# Fitting a nanobody to the loops of an archaeal cupin

A proline, with a glutamate on one side and two glycines on the other, marks one loop of our target, a cupin domain-containing protein from Archaea. The structures and binding effects described here were all computed, and none was measured.

Target sequence: MSVRIRKLAEEPGEQVTEEGFSGVNNVWVVQKRDEMGPFSSRIFRIEPGGHTDLHSHDREHIAVVIRGTCRVEGNGAVEDVREGSIIAVGKGVNHRFTNTGQKRIALLIMNFFQAPSE

Starting nanobody: EVQLVESGGGLVQAGGSLRLSCVASGITSIAPHMAWYRQPPGNERDWVATINTVGTYYADSVKGRFTVSRDNAKNTLYLQMNSLEPEDTATYYCWDLRRNIWGQGTLVTVSS

Predicted starting complex, target first:
């Protein structure tokens, strides 16, 4: 088959157990080891009150709010963004995504990797 | 291994108060990311409150009446429930969000 279809609602995902995460489930869309090159993508499903780690990386990434409303914190800015919003996070920018709402939300995360400068 | 045990449920009159406890065992410290959910009779489990390192969060239906807190020394999560209404009747569960572990539940019945 030249077309592969997966239904997000049927994906069990895996709980993110890393320090700093709260109530986050991960579904891999494209893992770094896939033939897509230096790229990975995943969907975070975040429970009410849940959040990602407050952290920065030496990489750029883009997040799309695919369901619900997400609070974005980054370098002194705090903003609530709705479904359909596209969030670009530059290298070295501290950021966190938080679900301050009443229902589970979903974010599509796309990571673009470069060789470490060290 | 890691277990969560809820207690403090019971029968209470409308307008009354209850304090629920959730004791964690099998770990060295209570998880920083905990939540309360409830399941009304014949219904699905609904979110009630979350406490984590960022803050506390509440479902609209319980805001101003319920307060979530924790005591790290006792590995215990609390839910203070005031101004109880018949609609609050449910089995209440605590949830360790990071470990994805649920307690067994404690029944709260609010009579008119």
């Amino acid at each position: 088959m030249s077309v592969r279809i997966r239904k997000l609602a049927e994906e069990p995902g895996e709980q993110v157990t890393e320090e700093g995460f709260s109530g986050v489930n991960n579904v891999w869309v494209v893992q770094k080891r896939d033939e897509m090159g230096p790229f990975s993508s995943r969907i975070f499903r975040i429970e009410p009150g849940g959040h990602t780690d407050l952290h920065s990386h030496d990489r750029e990434h883009i997040a799309v709010v695919i369901r619900g409303t997400c609070r974005v914190e980054g370098n002194g800015a705090v903003e609530d963004v709705r479904e359909g919003s596209i969030i670009a996070v530059g290298k070295g920018v501290n950021h966190r995504f938080t679900n301050t709402g009443q229902k589970r939300i979903a974010l599509l995360i796309m990571n673009f990797f470069q060789a470490p400068s060290e | 291994e890691v277990q969560l045990v809820e207690s403090g449920g019971g029968l209470v009159q409308a307008g009354g108060s209850l304090r629920l406890s959730c004791v964690a065992s099998g770990i060295t410290s209570i998880a920083p990311h905990m939540a309360w959910y409830r399941q009304p009779p014949g219904n699905e489990r609904d979110w009630v409150a979350t406490i984590n390192t960022v803050g506390t969060y509440y479902a609209d239906s319980v805001k101003g009446r319920f307060t979530v807190s924790r005591d790290n020394a006792k590995n215990t999560l609390y839910l203070q429930m005031n101004s109880l209404e018949p609609e609050d009747t449910a089995t209440y569960y605590c949830w360790d969000l990071r470990r994805n572990i649920w307690g067994q539940g404690t029944l709260v019945t609010v009579s008119s």

Numbering runs sequentially along each chain, with no antibody scheme. The starting nanobody could not be placed reliably on the target. Each mutant was made from the best design so far, called the working design, and compared with it.

## 1. A59L

With A59L in place, the target was predicted to be engaged better. The nanobody now settled into a defined position, with its CDR2 residue Leu59 against target Gln102. Leucine reaches farther than alanine and presumably offered a surface for the glutamine's methylene groups. This became the working design.

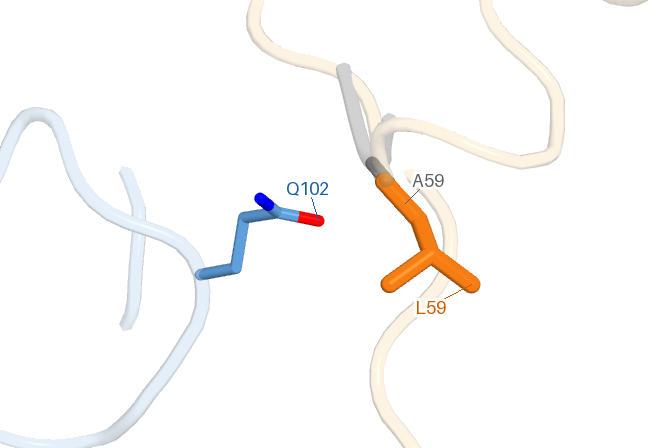
A59L beside target Gln102, with the old side chain gray, the new one orange and target residues blue. Only one of the repeated predictions is pictured each time, with dashes for its possible hydrogen bonds; the description keeps to bonds found in a majority of the models.

## 2. Y57R+Y58T

The Y57R+Y58T mutant was expected to bind less avidly than the working design. In CDR2, Tyr57 had rested on target Gly49, while Tyr58 only grazed target Gln102. Without these rings the placement became uncertain, though neither edit could be blamed individually.

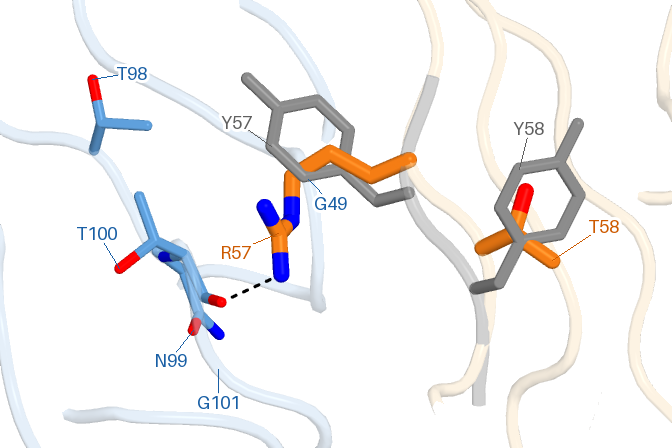
Y57R+Y58T near target Gly49 and Thr98 to Gly101.

## 3. H33Q+R98H

The edits H33Q+R98H made the predicted hold much looser, with no dependable binding mode. His33 in CDR1 had lain against target Ser22 and hydrogen-bonded to it, and Arg98 in CDR3 had formed a salt bridge with target Glu19. Losing either the ring or the charge could have been responsible.

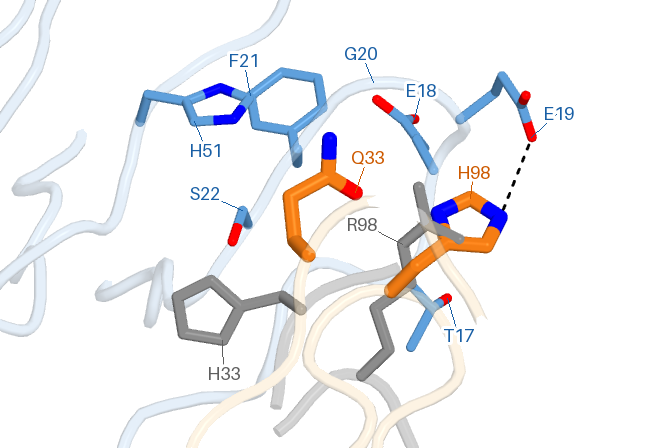
H33Q+R98H with target Thr17 to Ser22 and His51.

## 4. N52L

Introducing N52L brought a steep decline in computed binding. Asn52 in CDR2 had hydrogen-bonded to the backbone of target Gly49. Leucine is similar in size but has no polar group to offer, which probably explains why the complex lost definition.

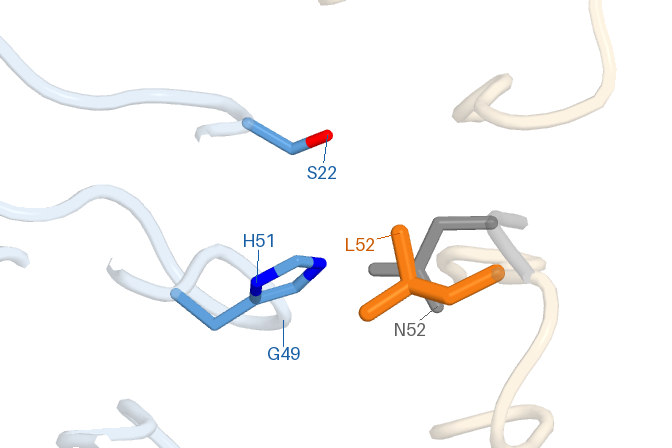
N52L with target Ser22, Gly49 and His51.

## 5. T53F

With T53F, modelled engagement was far worse and the nanobody's position unclear. Thr53 in CDR2 had only brushed target His51, so lost contact hardly explained the result. The bulky ring may have crowded the interface or distorted the loop.

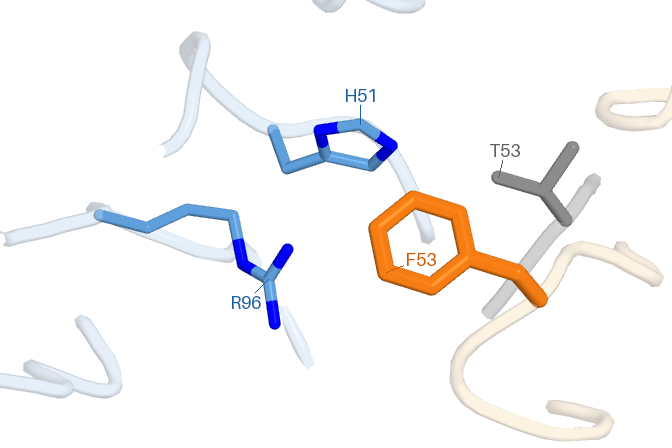
T53F near target His51 and Arg96.

## 6. Y57F

The Y57F mutant was predicted to bind about as well as the working design. Phe57 covered target Gly49 just as the tyrosine had. Glycine leaves its backbone open to a flat ring, and the hydroxyl apparently added little. Tyr57 was kept.

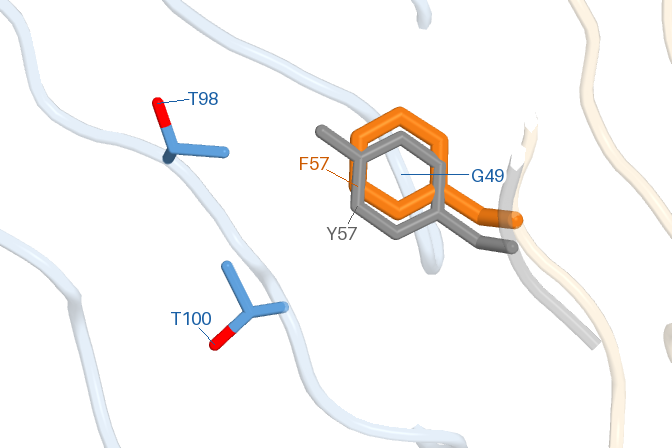
Y57F with target Gly49, Thr98 and Thr100.

## 7. H33N+Y57S

After H33N+Y57S, the expected grip was much looser, and no trustworthy arrangement emerged. The nanobody gave up both the imidazole against target Ser22 and the ring over target Gly49. The smaller replacements may have fallen short of those partners, but their effects were not separated.

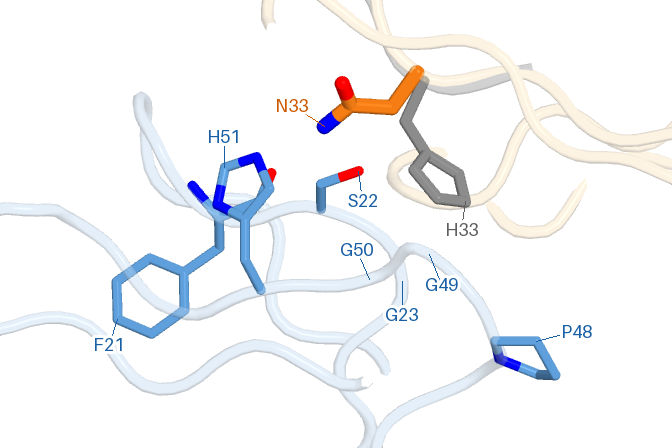
H33N, with the mutant laid onto the earlier design's pose, near target Phe21 to Gly23 and Pro48 to His51.

## 8. L59T

The edit L59T caused a large drop in predicted binding. The stable placement seen with Leu59 against target Gln102 disappeared. Threonine, like the original alanine, is short, suggesting that this CDR2 position needed leucine's nonpolar reach.

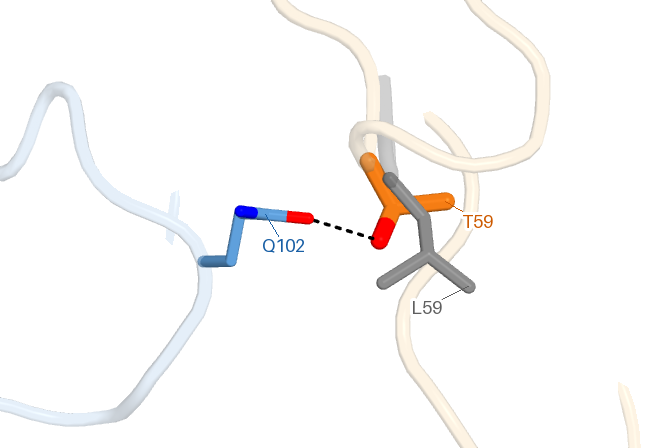
L59T beside target Gln102.

## 9. L59I+R98Q

With L59I+R98Q in place, the target was engaged far worse in the prediction, and the docking was unreliable. Isoleucine branches closer to the backbone than the leucine that met target Gln102, and glutamine lacks the charge that paired with target Glu19. This pair could not tell us whether isoleucine alone would serve.

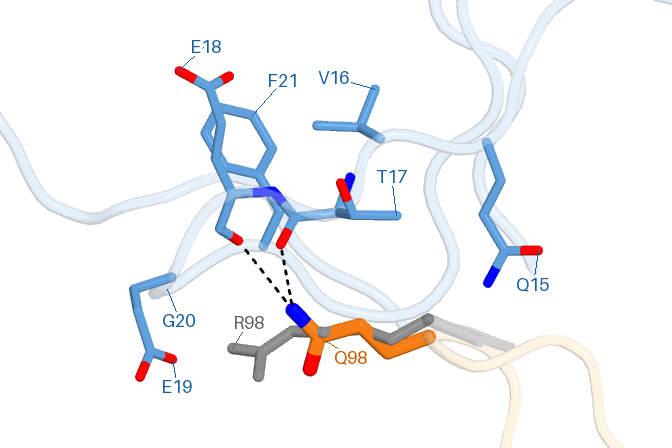
R98Q alongside target Gln15 to Phe21.

## 10. R98L

The R98L mutant was likely to bind far less avidly, by the calculation. Here the CDR3 arginine was changed alone, and the nanobody no longer found a clear position. At this stage the interface seemed to rely on Arg98, plausibly through its salt bridge with target Glu19.

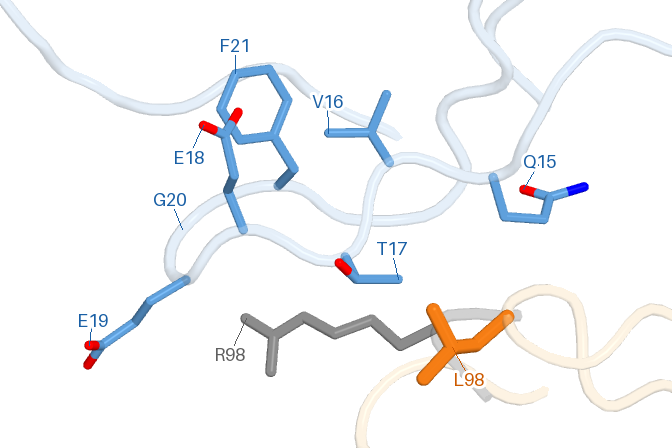
R98L alongside target Gln15 to Phe21.

## 11. H33F+R98S

The pair H33F+R98S greatly loosened the modelled hold and left the complex ill-defined. Phenylalanine kept a ring but could not hydrogen-bond to target Ser22, and serine could not form a salt bridge with target Glu19. Since replacing Arg98 alone had been costly, this said little about Phe33.

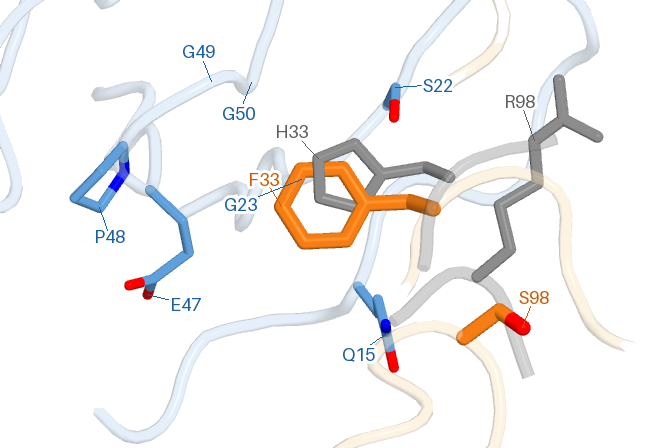
H33F+R98S with target Gln15, Ser22, Gly23 and Glu47 to Gly50.

## 12. L97F

Making L97F produced a large improvement in predicted binding. Leu97 in CDR3 had leaned on target Gly23. Phe97 kept that contact, extended it to target Gln15, Val24, Asn25 and Glu47, and made a backbone hydrogen bond to Gln15. The nanobody's His33 also gained a hydrogen bond to the Gly23 backbone.

The broad ring seemed to fill a space between the target's strand and neighboring loops that leucine had left partly empty. This mutant became the working design.

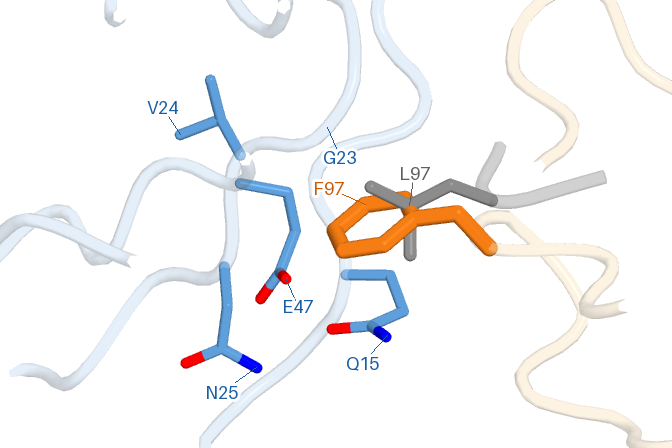
L97F among target Gln15, Gly23, Val24, Asn25 and Glu47.

## 13. T50Y

With T50Y, computed engagement was far worse than for the working design, and the placement became doubtful. The hydroxyl of Thr50 in CDR2 had been hydrogen-bonded to the backbone of target Pro48. Tyrosine carries its hydroxyl much farther out, on a ring that probably did not fit there.

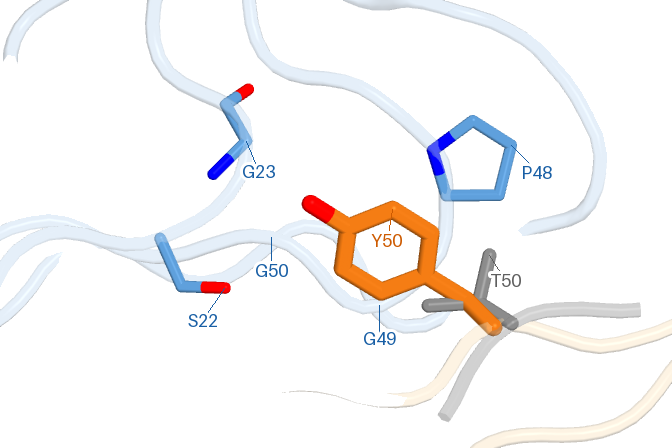
T50Y near target Ser22, Gly23 and Pro48 to Gly50.

## 14. A31S+R98H

The A31S+R98H mutant was predicted to bind more avidly, and it became the working design. Neither alanine nor serine at CDR1 position 31 touched the target consistently. His98 lay against target Thr17, as Arg98 had, while Phe97 lost its contact with target Asn25. These contacts did not explain the gain, and neither edit could claim it alone.

In the design carrying Phe97, Arg98 had already ceased to show its salt bridge with target Glu19, which may be why it could now be replaced.

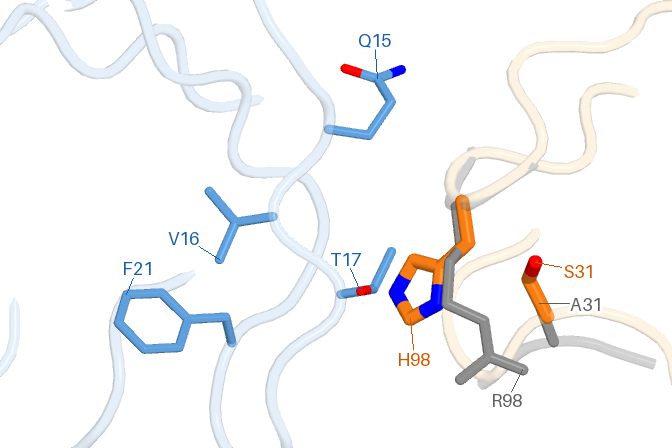
A31S+R98H with target Gln15, Val16, Thr17 and Phe21.

## 15. I30L

The edit I30L left the expected hold neither tighter nor looser. Neither isomer at this CDR1 position made lasting contact with the target, so little effect was understandable. Ile30 stayed.

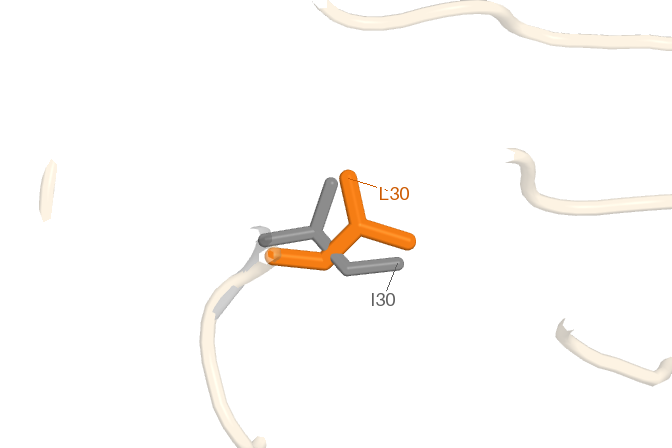
I30L, with no target residue close enough to be drawn.

## 16. H33Q+F97V

Introducing H33Q+F97V led to a sharp decline in predicted binding, with no credible complex. His33 had contacted and hydrogen-bonded to target Ser22 and Gly23, and Phe97 had spanned target Gln15, Gly23, Val24 and Glu47. Valine was probably too small for that space, though the glutamine may have contributed too.

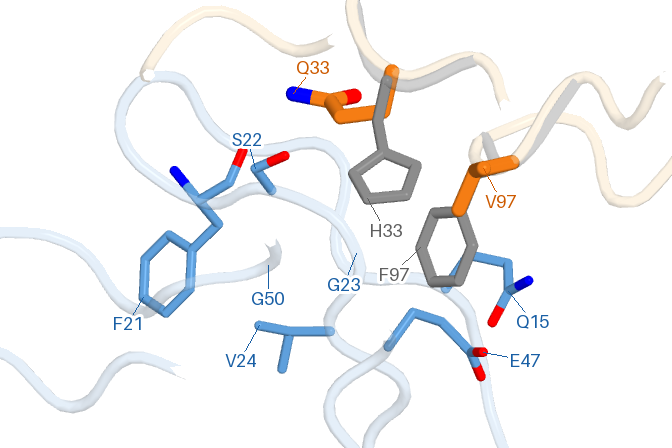
H33Q+F97V, with the mutant laid onto the earlier design's pose, near target Gln15, Phe21 to Val24 and Glu47.

## What the target wants

The best design was mutant 14, carrying A31S+A59L+L97F+R98H. Its interface was confidently modelled, and its predicted binding was far better than that of the starting nanobody.

Final nanobody: EVQLVESGGGLVQAGGSLRLSCVASGITSISPHMAWYRQPPGNERDWVATINTVGTYYLDSVKGRFTVSRDNAKNTLYLQMNSLEPEDTATYYCWDFHRNIWGQGTLVTVSS

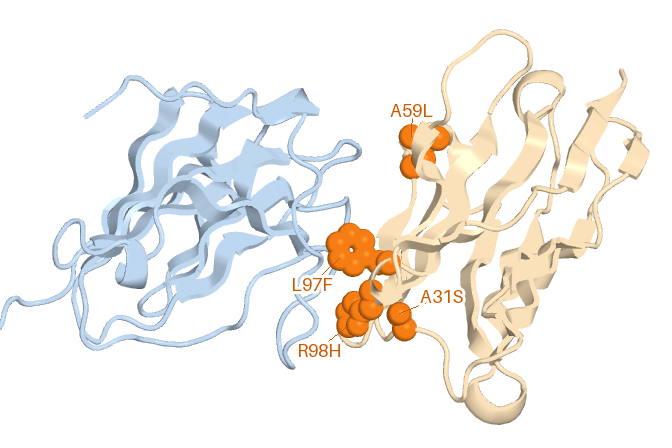
The final complex, with the target pale blue, the nanobody pale orange and side chains that differ from the start as orange spheres.

The predictions favored phenylalanine at nanobody position 97, spread over target Gly23 and its neighbors, and leucine at 59, against target Gln102. Either tyrosine or phenylalanine at 57 served to cover target Gly49.

They also favored compact polar side chains facing the target's exposed backbone: Thr50 toward Pro48, and Asn52 toward Gly49 and the nearby Ser22. The nanobody's His33 bonded to target Ser22 and Gly23 and is worth keeping, although it was never changed alone. Position 98 depended on context, with arginine preferred early and histidine accepted alongside Phe97 and Ser31.

Several untested nanobody residues completed the interface. Framework Tyr37 hydrogen-bonded to target Glu47, Trp47 lay against target Pro48 and Gln102, and Asp60 hydrogen-bonded to Gln102. In the CDRs, Val54, Trp95 and Asn100 met target His51, Glu47 and Gln15, respectively.

The predictions argued against bulky rings at nanobody positions 50 and 53, a nonpolar replacement at 52, short side chains at 59, and removing Arg98 while the interface still used its salt bridge.